# Mutating a minibinder against an HTH arsR-type domain-containing protein

Target, a bacterial HTH arsR-type domain-containing protein: MTIDLELTPKQKRPAGERCCEPVVYPDVDREQAIRLAEVAKALGDPIRLQLVDVLRRHAGKVCVCELVPLFDVSQPTLSHHLKKLRDAGLVDSERRGLWAYYYVLPHALGELGAWLR

Starting binder: DKMEEYLNRVYAEVDAMSKEEAREFFERLPAVVDKEFAGPEDDEDTKAFVRSMLARKIQKKLG

This is the structural model for those sequences.
């Protein structure tokens, strides 16, 4: 698929010589770009990145009580980070009685990873 | 902050409980947390987090 590129008039190039390889329009459409940007923003925090790293390496679902001791942040701060990850579709939670368990959702990470390759 | 103040207060209350009192509190825990966090600004993530933390605290007390 090709999309016409319109350049600003301030760009100047030597006559008869190409400055670089031809540029193409983005393959990522607007909807995908919004999804990827939301995922990237959610991962744009060291604690949230580490939370996803811990959860993606675990074979099963992880109780929030096992996550809290791993991080030197307040309990409300960790709760906030988990909510941000869930809202971005990177993790989900499951209630087992009184316990909240967290796990990685594979589709958002997979889409980001495919784009970055 | 409301969650931190609540958790710290209840942690102290659990520390002061007998094991029998802690068992009874454990059974009522969902209702107690749901009542405390019933405001329009309180969501299920907050309640689930608080329940998990208090359940862990009580479980440690019971051995």
């Amino acid at each position: 698929m090709t999309i016409d590129l319109e350049l600003t008039p301030k760009q100047k190039r030597p006559a008869g010589e190409r400055c670089c390889e031809p540029v193409v329009y983005p393959d990522v459409d607007r909807e995908q770009a919004i999804r990827l940007a939301e995922v990237a923003k959610a991962l744009g925090d060291p604690i949230r990145l580490q939370l996803v790293d811990v959860l993606r390496r675990h074979a099963g679902k992880v109780c929030v009580c096992e996550l809290v001791p791993l991080f030197d942040v307040s309990q409300p701060t960790l709760s906030h980070h988990l909510k941000k990850l869930r809202d971005a579709g990177l993790v989900d939670s499951e209630r087992r009685g009184l316990w909240a368990y967290y796990y990685v959702l594979p589709h958002a990470l997979g889409e980001l990873g495919a784009w970055l390759r | 902050d409301k969650m931190e103040e609540y958790l710290n207060r209840v942690y102290a209350e659990v520390d002061a409980m007998s094991k029998e009192e802690a068992r009874e509190f454990f059974e009522r825990l969902p209702a107690v947390v749901d009542k405390e966090f019933a405001g329009p600004e309180d969501d299920e993530d907050t309640k689930a987090f608080v329940r998990s933390m208090l359940a862990r605290k009580i479980q440690k007390k019971l051995g």

All structures and binding outcomes here are computed predictions, and none comes from an experiment.

## 1. P30E

Problem: The starting binder is the first template. What does P30E, in its second helix, do?

Solution: It is predicted to stabilize the complex. Proline rests against target L98, whereas glutamate forms a salt bridge with target R95. Pairing with that positive charge probably explains the gain, and this mutant becomes the template.

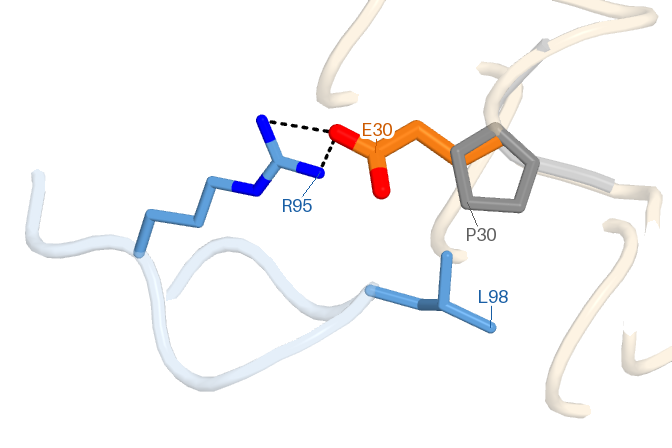
P30E near target R95 and L98, with the old side chain gray, the new one orange and target residues blue. Only one of the repeated predictions is pictured each time, with dashes for its possible hydrogen bonds; a bond that most other predictions lack is treated as absent in the text.

## 2. F49Y

Problem: F49Y adds a hydroxyl to a ring in helix 3. How does the complex respond?

Solution: Strong destabilization is predicted. The ring still meets target V64, V68 and Q75 but loses S79. A polar hydroxyl may be costly to bury in this partly hydrophobic site.

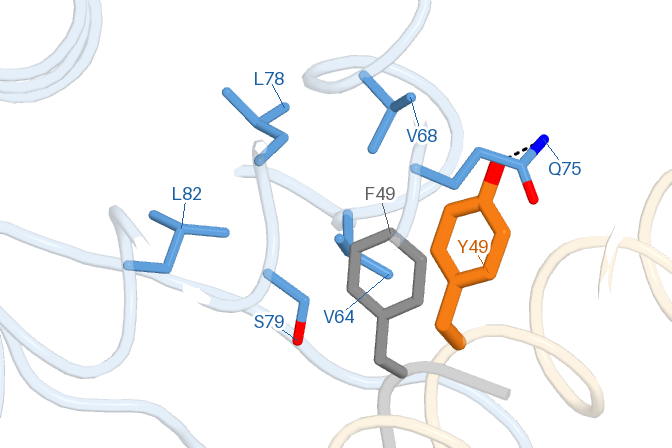
F49Y among target V64, V68, Q75, L78, S79 and L82.

## 3. S52K

Problem: What happens when S52K puts a long, positive side chain in helix 3?

Solution: The mutation is predicted to destabilize the complex greatly. Serine lies against target W99 and hydrogen-bonds to the backbone of target L98 and A100. The mutant cannot be placed reliably, so crowding by lysine is only an inference.

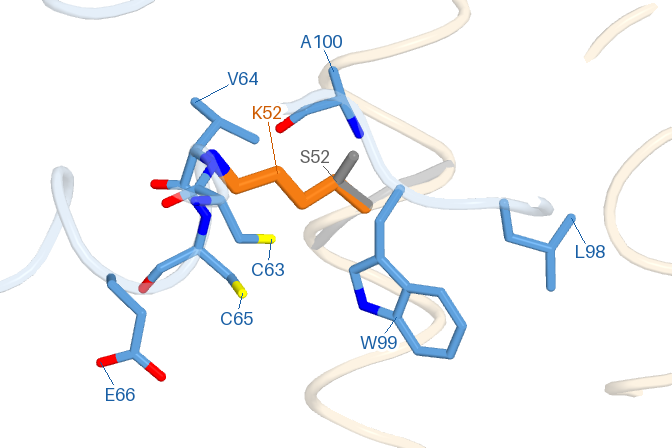
S52K laid onto the template's pose, near target C65, L98, W99 and A100.

## 4. F26M+G63Q

Problem: F26M+G63Q alters helix 2 and the binder's last residue. What follows?

Solution: Together they are predicted to stabilize the complex, and both enter the template. Flexible methionine touches target L98 as phenylalanine does, while binder position 63 has no lasting contact either way. The contacts neither explain the gain nor single out one mutation.

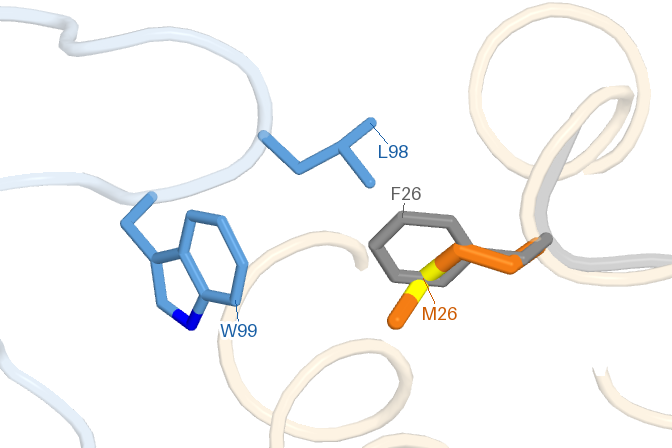
F26M beside target L98 and W99.

## 5. D45W

Problem: D45W trades an acid for a large aromatic early in helix 3. What is the effect?

Solution: The trade is predicted to destabilize the complex. Tryptophan spreads over target L82, K83, R86, D92, S93 and Y102, but gives up aspartate's salt bridge to R86. On this basic patch, charge seems to matter more than covered surface.

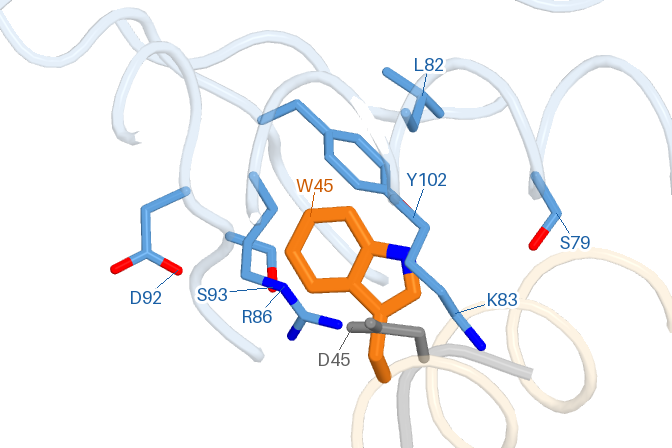
D45W with target L82, K83, R86, D92, S93 and Y102.

## 6. E30H+A55L

Problem: How does E30H+A55L, spanning helices 2 and 3, compare with the template?

Solution: The predicted complex is far less stable, and its arrangement is uncertain. In the template, E30 pairs with target R95, and A55 nestles against target L98 and W99. Losing the negative charge, adding leucine's bulk, or both could be responsible.

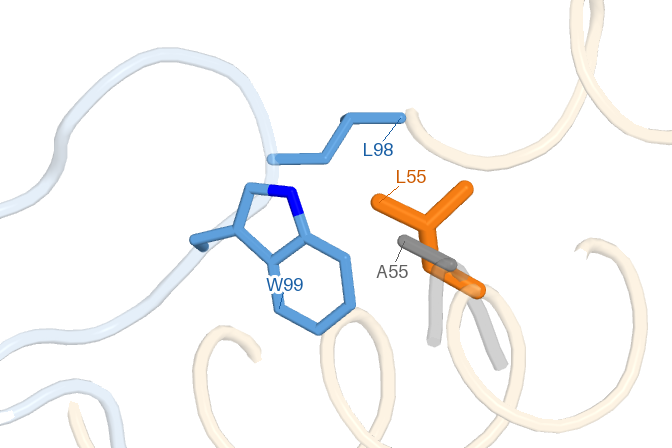
A55L beside target L98 and W99.

## 7. M3F+E30D

Problem: M3F+E30D puts a ring in helix 1 and shortens an acid in helix 2. What results?

Solution: This pair is predicted to destabilize the complex sharply. Binder D30 keeps the bridge to target R95, and F3 adds target Q75 to methionine's contacts with P76 and S79. However, binder D1 and E4 leave target P76, and binder Y11 loses its hydrogen bond to Q75. Helix 1 may be displaced, though neither mutation is tested alone.

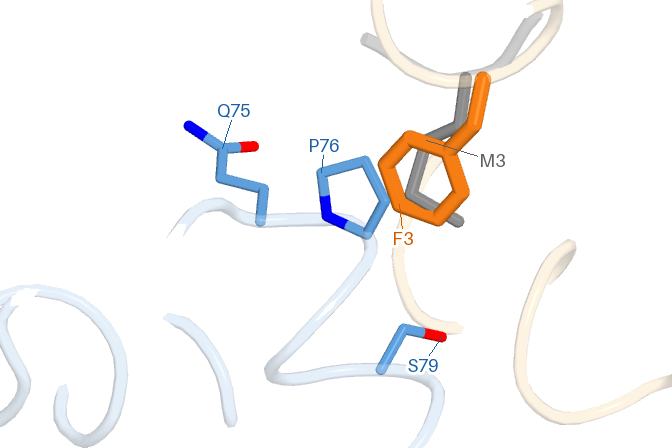
M3F near target Q75, P76 and S79.

## 8. A48S

Problem: What does adding a hydroxyl through A48S do in helix 3?

Solution: Predicted stability is essentially unchanged, and the template keeps alanine. Either residue only grazes target L98 and A100, so the hydroxyl probably has little to gain or disturb.

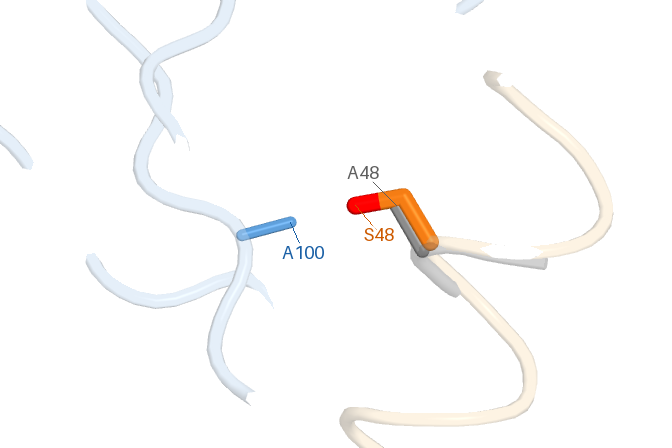
A48S next to target A100.

## 9. M53T

Problem: M53T brings a short, branched residue into helix 3. How does the mutant fare?

Solution: It is predicted to destabilize the complex severely. Methionine lies against target V68 and Q75, which threonine hardly reaches. A long nonpolar side chain appears necessary to fill this space, and threonine is also less suited to helices.

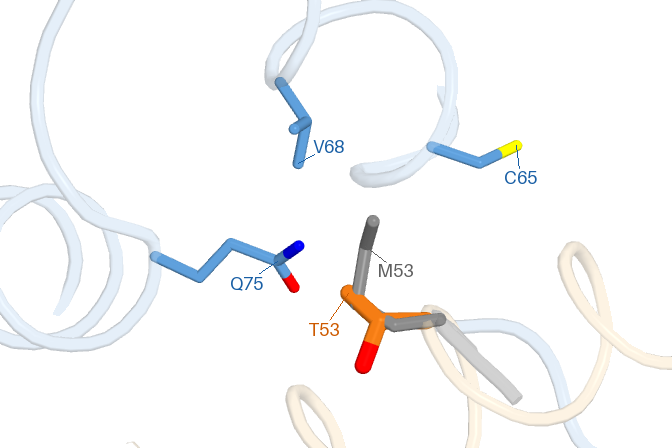
M53T with target C65, V68 and Q75.

## 10. K35E+A55G

Problem: K35E+A55G reverses a charge in helix 2 and removes a methyl in helix 3. Which way does stability move?

Solution: Downward, according to the prediction. Binder position 35 has no persistent target contact in either form. Glycine loses alanine's contact with target L98 and only brushes W99, while binder S52 loses its hydrogen bond to the L98 backbone. Lost packing and a looser helix are plausible causes, but K35E may contribute.

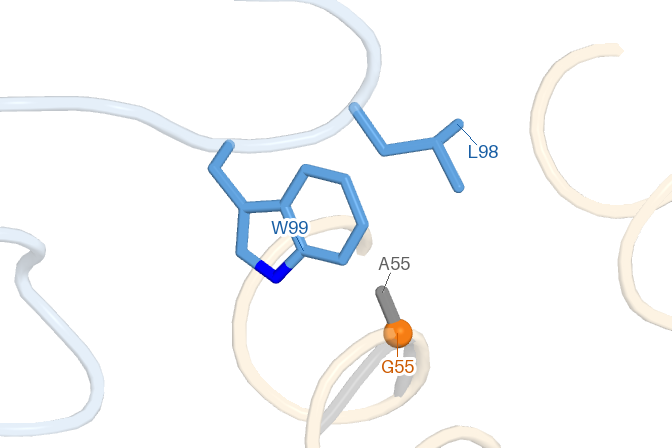
A55G beside target L98 and W99.

## 11. L7F

Problem: What comes of enlarging a helix 1 side chain with L7F?

Solution: Destabilization is predicted. Both residues contact target Q75, but binder D1 loses target P76 while helix 3 picks up contacts. The ring may shift how the binder sits, although the contacts give no clear cause.

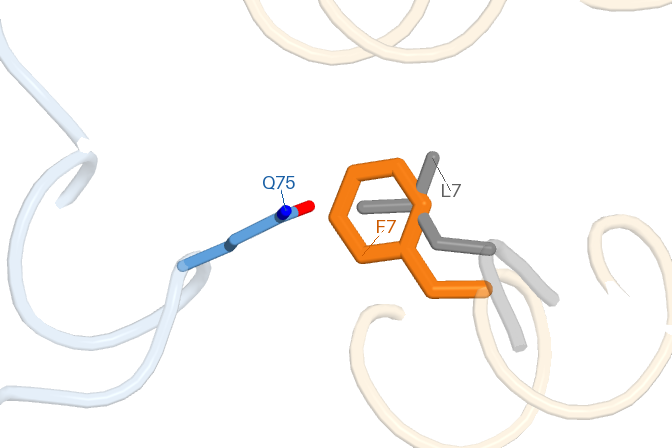
L7F against target Q75.

## 12. Q59I

Problem: Q59I makes a position late in helix 3 nonpolar. What does that do?

Solution: The change is predicted to destabilize the complex. Glutamine and isoleucine both lean on target W99, so the contacts leave the loss unexplained. An aromatic neighbor does not guarantee that a more hydrophobic residue helps.

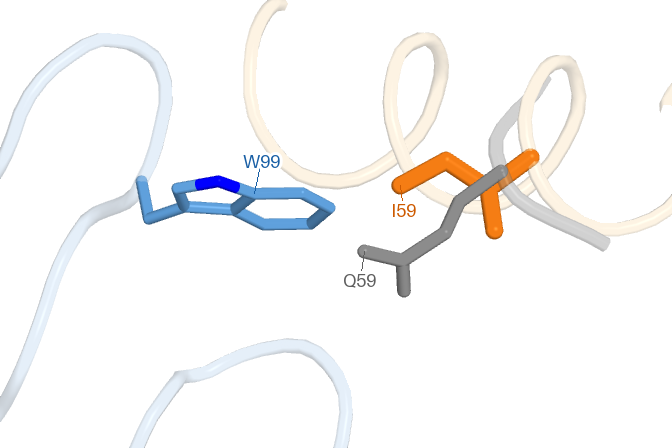
Q59I against target W99.

## 13. L7I+D45E

Problem: L7I+D45E makes conservative swaps in helices 1 and 3. What is the outcome?

Solution: The swaps are predicted to destabilize the complex. Isoleucine stays on target Q75, though binder Y11 loses its hold there. Glutamate touches target K83 and R86 and hydrogen-bonds to Y102, but lacks aspartate's salt bridge to R86. The acid's length may matter, although L7I could share the blame.

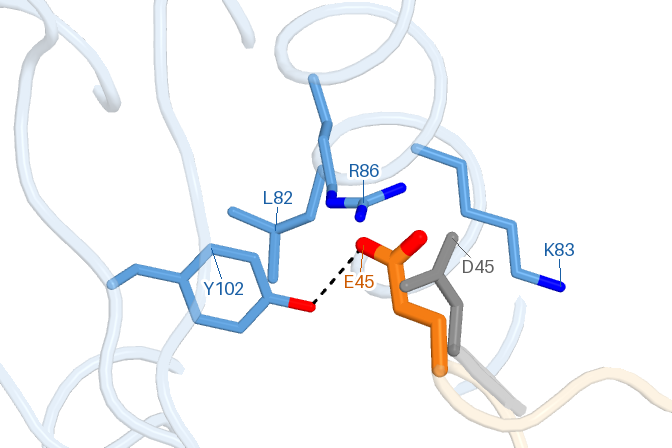
D45E among target L82, K83, R86 and Y102.

## 14. D45S+F49H

Problem: D45S+F49H changes neighboring turns of helix 3. How does the complex fare?

Solution: A large loss of stability is predicted, with no dependable placement of the mutant. It lacks both the acid that pairs with target R86 and the phenyl ring that meets target V64, V68, Q75 and S79. Either loss could matter, and polar histidine may suit that site poorly.

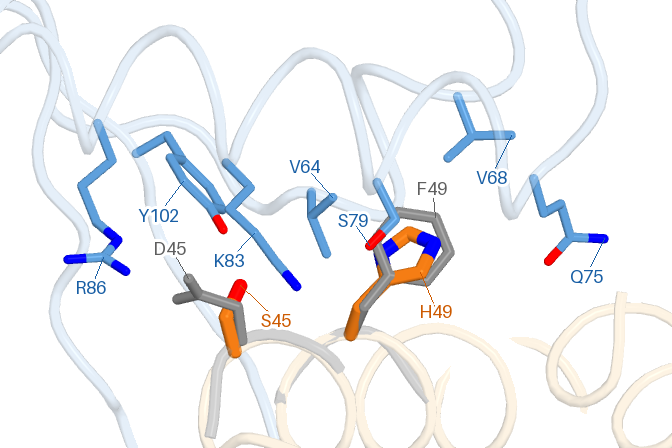
D45S+F49H laid onto the template's pose, near target V64, V68, Q75, S79, K83, R86 and Y102.

## 15. F49I

Problem: What if F49I replaces that helix 3 ring with a branched aliphatic side chain?

Solution: The mutation is predicted to stabilize the complex and joins the template. Isoleucine retains target V64, Q75 and S79 and exchanges V68 for L78. Elsewhere, binder D34 gains a salt bridge to target R95, and binder Y11 leaves Q75. Set beside tyrosine and histidine, this suggests a preference for a compact, nonpolar residue.

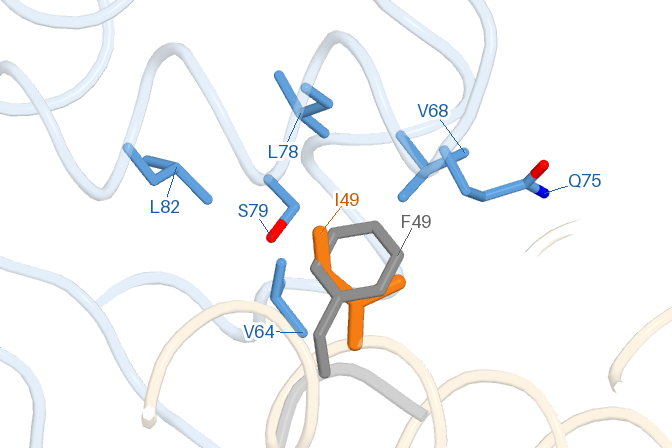
F49I among target V64, V68, Q75, L78, S79 and L82.

## 16. D45S+S52W

Problem: D45S+S52W shrinks one helix 3 residue and enlarges another. What is the net effect?

Solution: The combination is predicted to destabilize the complex heavily. Binder S45 hydrogen-bonds to target S79 but cannot keep the R86 salt bridge, which binder D43 takes up while nearing the like charge of target D87. Binder W52 reaches target C65, V68 and W99 but lacks serine's hydrogen bond to the L98 backbone. The new contacts apparently fail to replace the old ones, though each mutation's share is unknown.

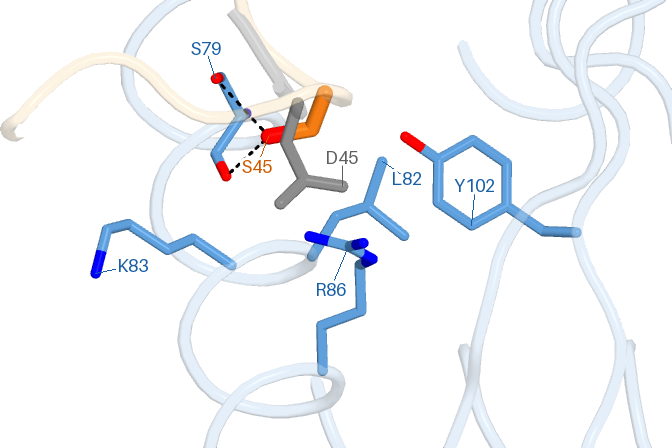
D45S with target S79, L82, K83, R86 and Y102.

## 17. R56N

Problem: R56N puts a short, neutral amide in helix 3. How does this mutant compare?

Solution: It is predicted to stabilize the complex and becomes the template. Arginine hydrogen-bonds to the backbone of target C65, whereas asparagine rests against that residue. Binder E44 gains a hydrogen bond to target S93, and binder R51 replaces S52 in bonding to the target L98 backbone, though binder D34 loses its salt bridge. The smaller residue may let helix 3 settle differently.

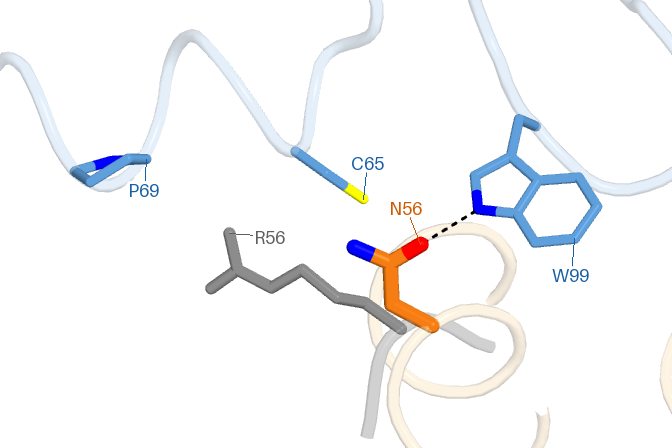
R56N near target C65, P69 and W99.

## What this target wants from a binder

The best design carries F26M+P30E+F49I+R56N+G63Q, and its complex is predicted to be far more stable than the starting one, with a confidently modelled interface.

Final binder: DKMEEYLNRVYAEVDAMSKEEAREFMERLEAVVDKEFAGPEDDEDTKAIVRSMLANKIQKKLQ

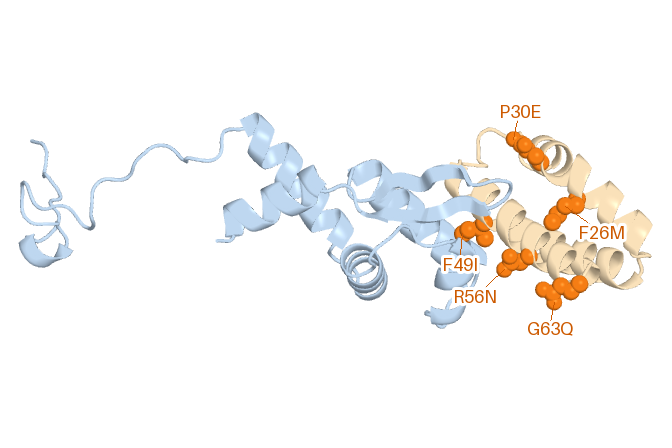
The final complex, with the target pale blue, the binder pale orange and side chains that differ from the start as orange spheres.

Binder helix 3 carries most of the interface. The predictions favor compact, nonpolar isoleucine at 49 against target V64 and L78, and long methionine at 53 against target C65 and V68. Beside target L98, W99 and A100, they favor small binder residues: serine at 52 for hydrogen bonding to the backbone, and alanine at 55 for close packing. Farther along, asparagine is preferred to arginine at 56, and glutamine to isoleucine at 59.

Around this core, the predictions favor acids facing the target's arginines, with binder D45 at target R86 and binder E30 at target R95. In helix 1, they favor keeping M3 and L7 near target Q75 and P76. Binder M26 and Q63 are supported only as a pair.

They disfavor polar rings at binder position 49, bulk at 52, threonine at 53 and phenylalanine at 7. Every mutant that replaces D45 or A55 also fares worse, although most carry a second mutation. Touching more of this target does not by itself improve predicted binding, and matching size and charge to each site appears to count for more.